# Shaping an antibody against methylated-DNA–protein-cysteine methyltransferase

The target is methylated-DNA–protein-cysteine methyltransferase, or possibly one domain of it: MVKQTSSGLTDVTDPTDESESAAQIRRTALYLTLAQVPEGKVVSYGQLAELAGLGRAARWVGRTLSQLPSDSKLPWHRVLGANGRISLPVGSPSGDEQRARLRMEGISILNNRVDIQRHGWRPVEHSG

The starting binder is an antibody Fv: VH: EVQLVQSGAEVKKPGSSVKVSCKASGYTFTRYTLHWVRQAPGQGLEWIGEIMPKKEGTNYNQKFKDRATLTVDKSTSTAYMELSSLRSEDTAVYYCAREPDPDDLYNAFAIWGQGTLVTVSS VL: DIQMTQSPSSVSASVGDRVTITCKASQGIDKYFAWYQQKPGKSPKLLIYAADILASGVPSRFSDSGSGTDFTLTISSLQPEDFATYFCQQTLSDPLTFGGGTKVEIK

Co-folded model of the target and the binder:
Amino acid sequence: MVKQTSSGLTDVTDPTDESESAAQIRRTALYLTLAQVPEGKVVSYGQLAELAGLGRAARWVGRTLSQLPSDSKLPWHRVLGANGRISLPVGSPSGDEQRARLRMEGISILNNRVDIQRHGWRPVEHSG
Amino acid sequence: EVQLVQSGAEVKKPGSSVKVSCKASGYTFTRYTLHWVRQAPGQGLEWIGEIMPKKEGTNYNQKFKDRATLTVDKSTSTAYMELSSLRSEDTAVYYCAREPDPDDLYNAFAIWGQGTLVTVSS
Amino acid sequence: DIQMTQSPSSVSASVGDRVTITCKASQGIDKYFAWYQQKPGKSPKLLIYAADILASGVPSRFSDSGSGTDFTLTISSLQPEDFATYFCQQTLSDPLTFGGGTKVEIK
Repeated sequence: MVKQTSSGLTDVTDPTDESESAAQIRRTALYLTLAQVPEGKVVSYGQLAELAGLGRAARWVGRTLSQLPSDSKLPWHRVLGANGRISLPVGSPSGDEQRARLRMEGISILNNRVDIQRHGWRPVEHSG
Repeated sequence: EVQLVQSGAEVKKPGSSVKVSCKASGYTFTRYTLHWVRQAPGQGLEWIGEIMPKKEGTNYNQKFKDRATLTVDKSTSTAYMELSSLRSEDTAVYYCAREPDPDDLYNAFAIWGQGTLVTVSS
Repeated sequence: DIQMTQSPSSVSASVGDRVTITCKASQGIDKYFAWYQQKPGKSPKLLIYAADILASGVPSRFSDSGSGTDFTLTISSLQPEDFATYFCQQTLSDPLTFGGGTKVEIK
């Protein structure tokens, strides 16, 4: 059953029921993919988006991960910005936690960056 | 109704700093990413950066990375943009803007503050 | 950085005219794209996002076509309230960038 209206189906301020279902499917795909990132490995927001089947939706991934519950068991700390950059500030609770978790996994942070070439995750079915 | 209300106009001397506020109302502050954009008189729009208030993650335009600082006060639903080492070319209207519902795959700047004129003159 | 090249820089038109404005991205951006309208002394107003979705309250005379690198904003029948400056924006990657603007003026 498809609920379609003309150009107003997905309003910037008033999402439809279809928009909410599509978002739930995207979140599930994202979370399942994130759960697979192993200890000692990292991914970029963009890599995670592609692995989750979300195309080039790196910014949406970042927004979605920023909303995770405080008690989430997902390895959100293993997700980084471009070139291994950490976007959460030093001194913020989440930023300090991310850095501490990465260091406990043997991942070095230099000048607010992780070496993606050394610590990047390369899953079995990845295309590259 | 969703609103972003910014602090008033400021006149600053070169070398000083400015901190512009953006008070949000009518929505859950921590759910939406806020952006800062500026527009020099008669000129186009230039993105400064963004902040995701829940965990305070930031991304900056590299042009501003060393001079701009984006922060939030979640208790007052207020975002701040501080720009240091001001020069005359920093004279502009500064806007805060909010993204659409975070569940939307694509983004844009759907809600804008009224703008804050910052004038840098000797 | 992804550059957004807008043309023309200005257009003179009469009420009722069809106006087209083009925007070209320096690399492919899929549908990570938006149009804004700005009147003098006012904040920008979102018109279209995701390349083809009209924002709430935007008249149907505004439309966009294109994807990838080439986008066209069309105003099918120009109204007096449409005289403004129009900006395109890519929303794919940092830094987020805008076109230089197109001023639509009364002939």

The site spans helices bearing Arg26, Arg27, Arg59, Trp60, Arg63, Ser66 and Gln67, and loops bearing Arg56, Arg85 and Ser87 to Pro89. Target residues have no prefix, while H: and L: mark the antibody's heavy and light chains, each numbered sequentially. All structures and binding effects here are computed, not measured in a laboratory. Each design is made from, and compared with, the best so far, called the baseline.

## 1. H:Lys54Val

What does H:Lys54Val, in CDR-H2, do to the complex? The modelled interaction gets weaker, so the baseline stays. The lysine lies against Gln67 and hydrogen-bonds to its backbone, whereas valine rests on Ser66 and has no side-chain donor. The pose shifts, and despite some new packing elsewhere, H:Glu99 loses its salt bridge to Arg59. Lysine's reach and amino group probably matter here.

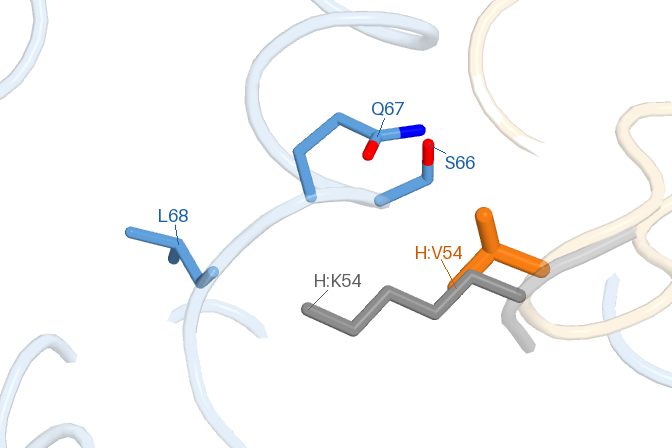
H:Lys54Val beside Ser66, Gln67 and Leu68, with the old side chain gray, the new one orange and target residues blue. Each close-up shows one of several predicted models, with close polar atoms joined by dashes; only those that persist from model to model count as bonds in the text.

## 2. H:Gly57Ile

How does CDR-H2 respond to H:Gly57Ile? Computed binding goes down sharply, and the mutation is dropped. Glycine only grazes Ser87, Leu88 and Pro89, while isoleucine ends up against Arg26 and Trp60 in a different pose. The original arrangement may have no room for a branched side chain.

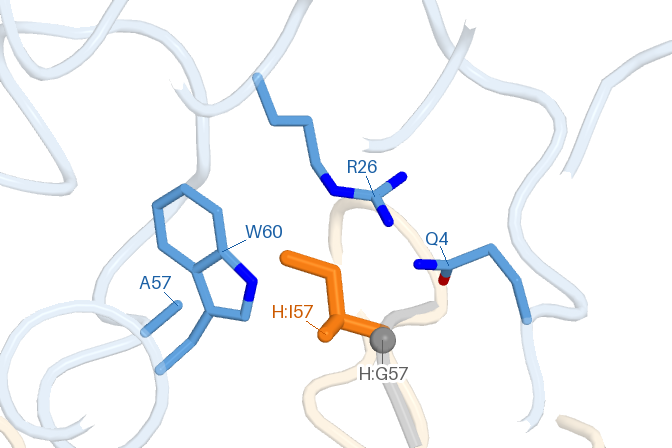
H:Gly57Ile with Arg26, Ala57 and Trp60, the old binder overlaid on the new pose.

## 3. H:Lys55Ser

What follows when H:Lys55Ser shortens a side chain in the same loop? The modelled interface deteriorates greatly, leaving the baseline in place. Lysine lies across Ser66 and Ser94, but the variant docks differently, with serine against Arg26 and Leu54. Serine is probably too short to replace lysine's hydrocarbon stem.

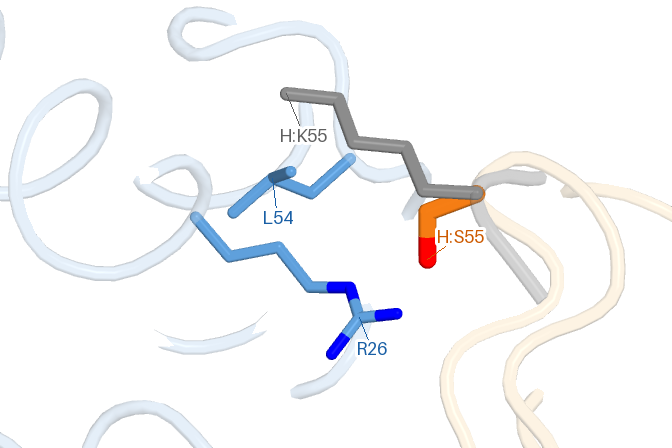
H:Lys55Ser with Arg26 and Leu54, the old binder overlaid on the new pose.

## 4. H:Arg31His and L:Ile29Gln

What comes of pairing H:Arg31His in CDR-H1 with L:Ile29Gln in CDR-L1? This design is expected to be a much weaker binder and is set aside. Histidine brushes Gln67 as arginine does, while glutamine gives up isoleucine's faint contact with Arg56. The pose shifts, breaking the L:Gly28 backbone hydrogen bond to Arg56 and the H:Glu99 salt bridge to Arg59. Isoleucine may support the shape of CDR-L1, but neither mutation is tested alone.

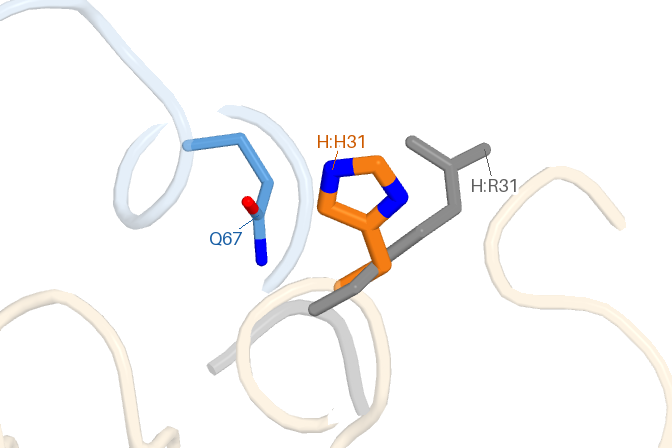
H:Arg31His beside Gln67.

## 5. H:Ala108Gly and L:Asp30Glu

How do H:Ala108Gly in CDR-H3 and L:Asp30Glu in CDR-L1 fare together? The modelled interface improves, and this design becomes the baseline. Aspartate only skims Arg56, whereas the longer glutamate forms a salt bridge with it, although L:Tyr32 stops resting against that arginine. Neither H:Ala108 nor H:Gly108 holds a target contact. The salt bridge is a plausible cause, but glycine could also help by letting its loop relax.

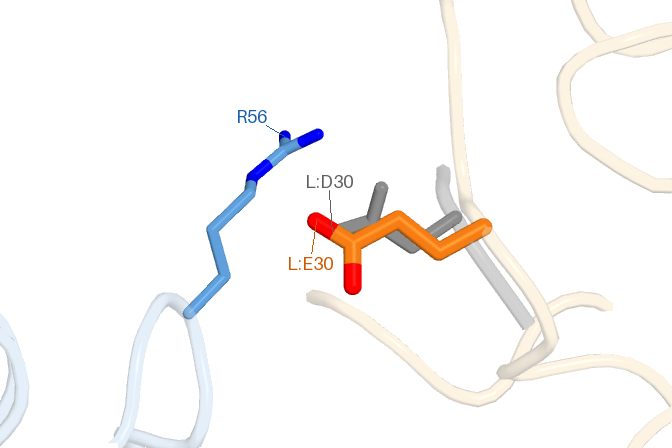
L:Asp30Glu beside Arg56.

## 6. H:Thr33Asp and H:Lys54Gln

What happens with H:Thr33Asp in CDR-H1 and H:Lys54Gln in CDR-H2? Computed binding goes down, so neither is kept. Aspartate meets Arg63 more fully than threonine does, yet forms no salt bridge. Glutamine, like valine earlier, settles on Ser66 and loses the hold on Gln67. That recurring loss suggests polarity alone cannot replace lysine, though the aspartate may share the blame.

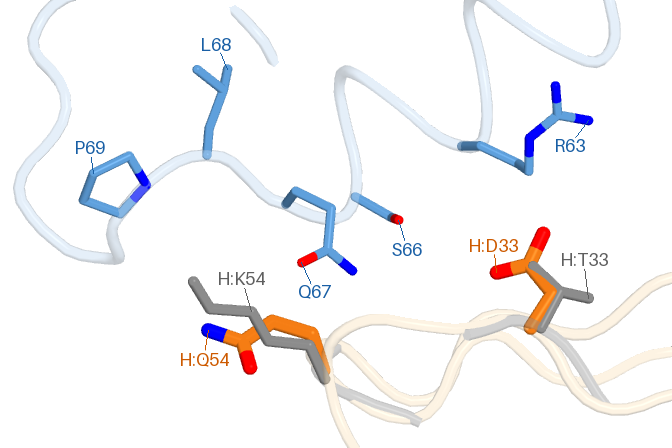
H:Lys54Gln and H:Thr33Asp with Arg63, Ser66, Gln67, Leu68 and Pro69.

## 7. H:Met52Lys

What is the effect of H:Met52Lys in CDR-H2? The modelled interaction gets far weaker, and methionine stays. It sits against Ser66 in the baseline, but the variant cannot be placed reliably, so its contacts are unknown. A positive charge near Arg63 may be unwelcome.

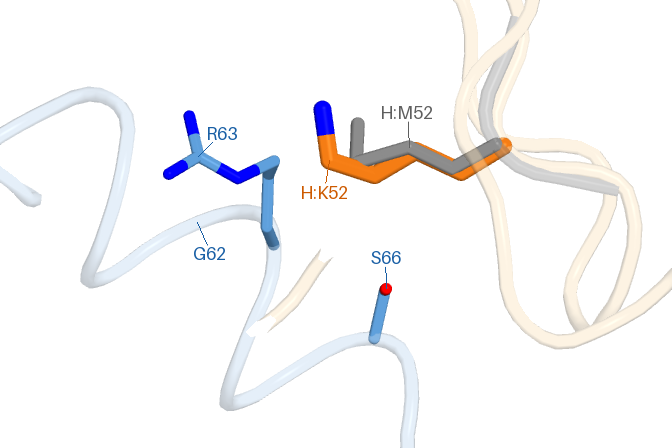
H:Met52Lys with Gly62, Arg63 and Ser66, the variant overlaid on the earlier design's pose.

## 8. H:Lys55Met

Where does H:Lys55Met, also in CDR-H2, lead? Computed binding goes up, giving a new baseline. Methionine forfeits the hydrogen bond that lysine now makes to the Leu68 backbone, but keeps Ser66 and Ser94 and adds contact with Leu88. Elsewhere, H:Met52 meets Arg63, the H:Pro102 backbone hydrogen-bonds to Arg63, and the H:Thr58 side chain bonds to the Ser87 backbone. Taken with the serine result, this suggests that the spot rewards length and nonpolar surface more than charge.

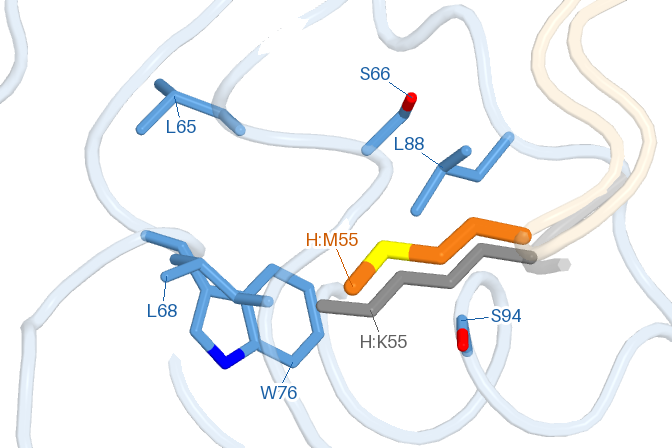
H:Lys55Met among Leu65, Ser66, Leu68, Trp76, Leu88 and Ser94.

## 9. H:Arg31Lys and H:Asp103Glu

What do H:Arg31Lys in CDR-H1 and H:Asp103Glu in CDR-H3 bring? The modelled interaction is about as strong as before, so the baseline stands. Lysine grazes Gln67 just as arginine does. Glutamate preserves the contact with Ala23, the backbone hydrogen bonds to Arg26 and Trp60, and the salt bridge to Arg27. Either acid appears to serve.

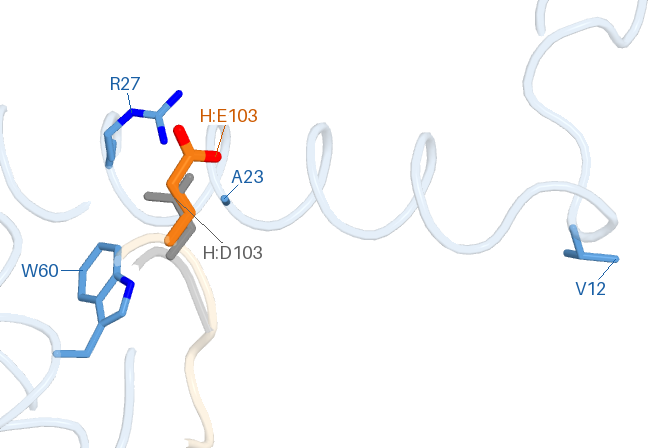
H:Asp103Glu with Val12, Ala23, Arg27 and Trp60.

## 10. H:Lys54Phe

How does an aromatic ring do in CDR-H2, through H:Lys54Phe? The modelled interface deteriorates severely, and lysine is retained. Its hydrogen bonds to the Gln67 and Leu68 backbones give way to ring contacts with the target's Leu54 and Gly55 in a shifted pose. H:Met52 and H:Pro102 lose their contacts with Arg63, and H:Asp103 leaves Ala23. Every replacement tried for H:Lys54 loses the backbone bonding, which probably explains its value.

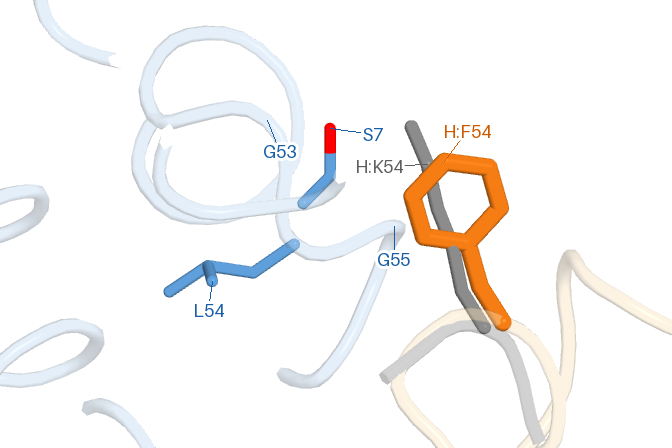
H:Lys54Phe with the target's Gly53, Leu54 and Gly55, the old binder overlaid on the new pose.

## 11. L:Leu92Tyr

What does L:Leu92Tyr mean for CDR-L3? A far weaker binder is expected, so the mutation is discarded. Leucine leans on Arg56, while tyrosine finds no lasting partner. As the pose shifts, CDR-H2 loses contacts with Ser66, Leu68 and Ser87. The larger ring may fit poorly beside Arg56 and displace the whole antibody.

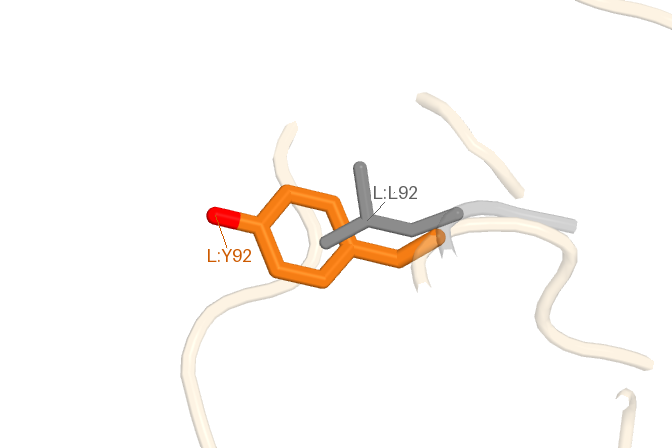
L:Leu92Tyr, the old binder overlaid on the new pose, with no target residue near enough to draw.

## 12. H:Thr30Ala and H:Asn107Asp

What results from H:Thr30Ala in CDR-H1 with H:Asn107Asp in CDR-H3? Computed binding holds roughly level, and the baseline is unchanged. Alanine keeps the hydrogen bond to Gln67, which comes from its backbone. Where asparagine only brushes Arg63, aspartate forms salt bridges with Arg59 and Arg63. However, H:Glu99 loses its bridge to Arg59 and H:Pro102 its bond to Arg63, so gains and losses may cancel.

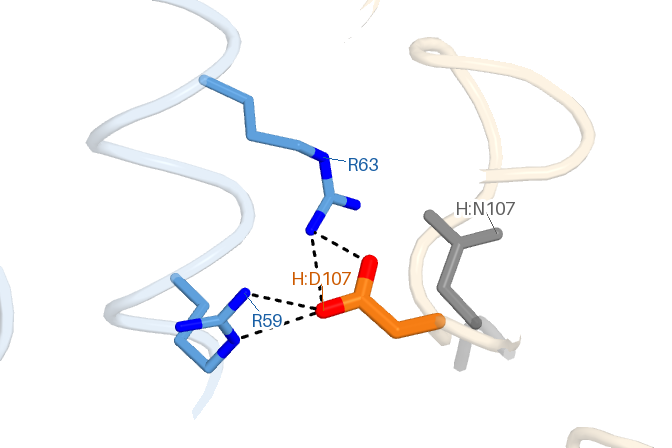
H:Asn107Asp with Arg59 and Arg63, the old binder overlaid on the new pose.

## 13. H:Asp101Asn and L:Glu30Asp

What if H:Asp101Asn in CDR-H3 accompanies the CDR-L1 reversal L:Glu30Asp? The modelled interface is about equally good, and neither is adopted. The pose shifts, giving asparagine a faint contact with Pro15 that H:Asp101 lacks and bringing H:Asp103 near the like-charged Glu20. L:Glu30 only skims Arg56 in this baseline, and aspartate loses even that. The salt bridge from design 5 therefore seems dispensable by this stage.

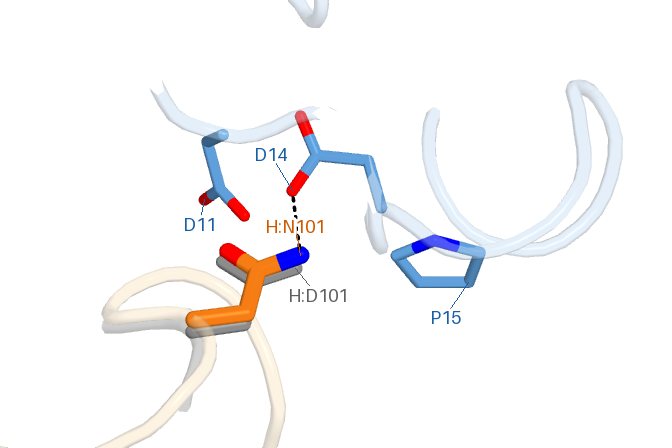
H:Asp101Asn with Asp11, Asp14 and Pro15.

## 14. H:Tyr32Lys and H:Asn59Ser

How do H:Tyr32Lys in CDR-H1 and H:Asn59Ser in CDR-H2 play out? Computed binding hardly moves, so the baseline remains. Neither H:Tyr32 nor its replacement engages the target steadily, and serine loses asparagine's hydrogen bond to Arg85. In a shifted pose, H:Asp103 trades its Ala23 and Arg26 contacts for a side-chain hydrogen bond to Trp60 and a salt bridge to Arg63. This rearrangement may offset the loss.

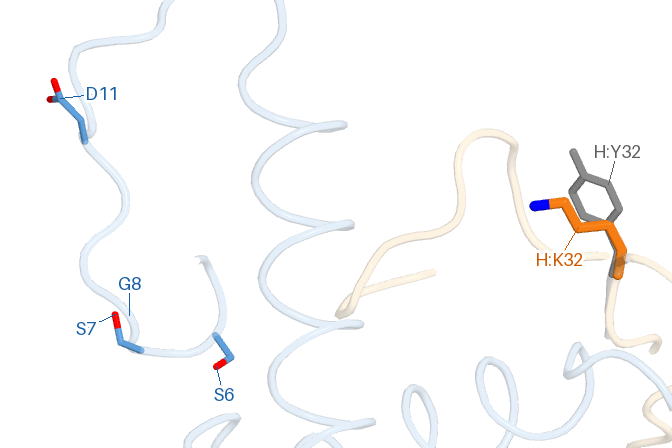
H:Tyr32Lys with Ser6, Ser7, Gly8 and Asp11.

## 15. H:Thr28Leu

What comes of H:Thr28Leu in CDR-H1? The design is expected to bind about as well as the baseline and is not carried forward. The pose shifts, but neither residue makes a lasting target contact, so the added nonpolar surface apparently has nothing to cover.

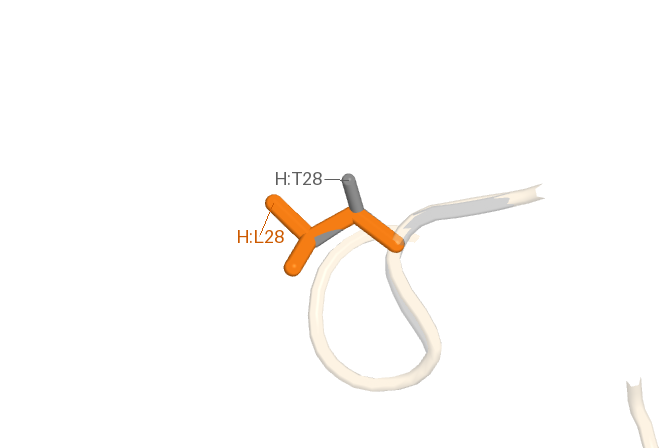
H:Thr28Leu, the old binder overlaid on the new pose, with no target residue near enough to draw.

## 16. H:Thr28Gln and H:Pro100Phe

How does the antibody fare with H:Thr28Gln in CDR-H1 and H:Pro100Phe in CDR-H3? The modelled interaction gets much weaker, and both are dropped. The pose is different, yet neither position steadily touches the target before or after, so direct contacts offer no explanation. Proline may hold CDR-H3 in shape, though this pairing cannot isolate its role.

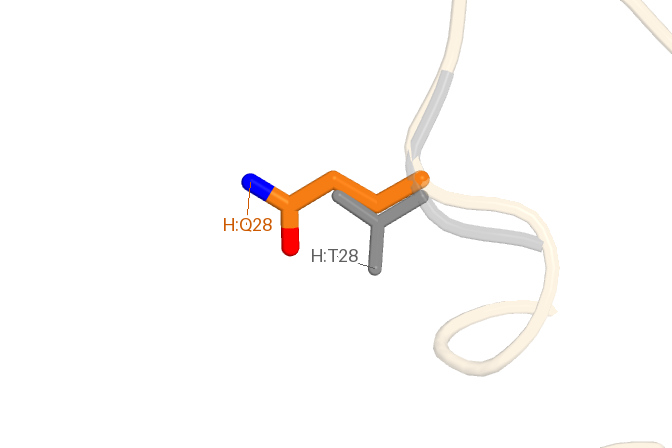
H:Thr28Gln, the old binder overlaid on the new pose, with no target residue near enough to draw.

## The resulting antibody

Design 8 is the best overall. It carries H:Lys55Met, H:Ala108Gly and L:Asp30Glu, and is expected to be a much stronger binder than the start, with a confidently predicted interface.

Its sequence is: VH: EVQLVQSGAEVKKPGSSVKVSCKASGYTFTRYTLHWVRQAPGQGLEWIGEIMPKMEGTNYNQKFKDRATLTVDKSTSTAYMELSSLRSEDTAVYYCAREPDPDDLYNGFAIWGQGTLVTVSS VL: DIQMTQSPSSVSASVGDRVTITCKASQGIEKYFAWYQQKPGKSPKLLIYAADILASGVPSRFSDSGSGTDFTLTISSLQPEDFATYFCQQTLSDPLTFGGGTKVEIK

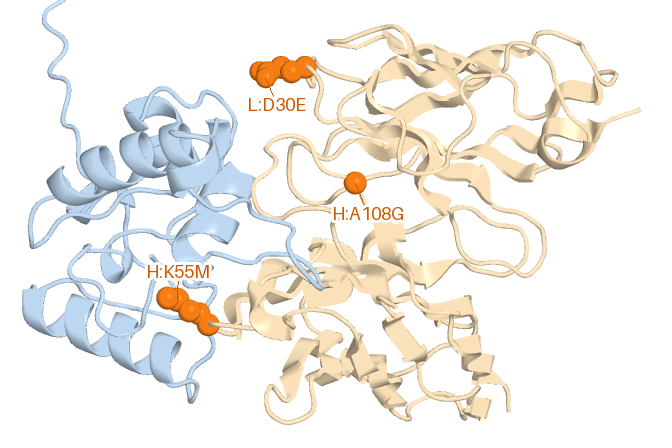
The whole final complex, with the target pale blue, the binder pale orange and side chains that differ from the start as orange spheres.

## What this target wants from a binder

The predictions favor acids facing this arginine-rich site: H:Glu50, H:Glu99 and L:Asp94 around Arg59, H:Glu99 also at Arg63, and H:Asp103 or a glutamate at Arg27. A further acid aimed at arginines that are already paired may simply exchange partners. Nonpolar side chains complete the modelled interface, with H:Met52 against Arg63 and Ser66, H:Leu105 against Arg26 and Trp60, L:Leu92 against Arg56 and L:Leu96 against Arg59.

In CDR-H2, the predictions favor different chemistry at neighboring positions: H:Lys54 to donate hydrogen bonds to the target backbone, a long nonpolar H:Met55 to reach Leu88, and a tiny H:Gly57 beside the loop that H:Thr58 bonds to. They disfavor replacing H:Lys54, putting a positive charge at H:Met52, using a short polar residue at H:Met55, or adding bulk at H:Gly57 or L:Leu92. More tentatively, they favor keeping L:Ile29 and H:Pro100, which may shape the loops that make the contacts.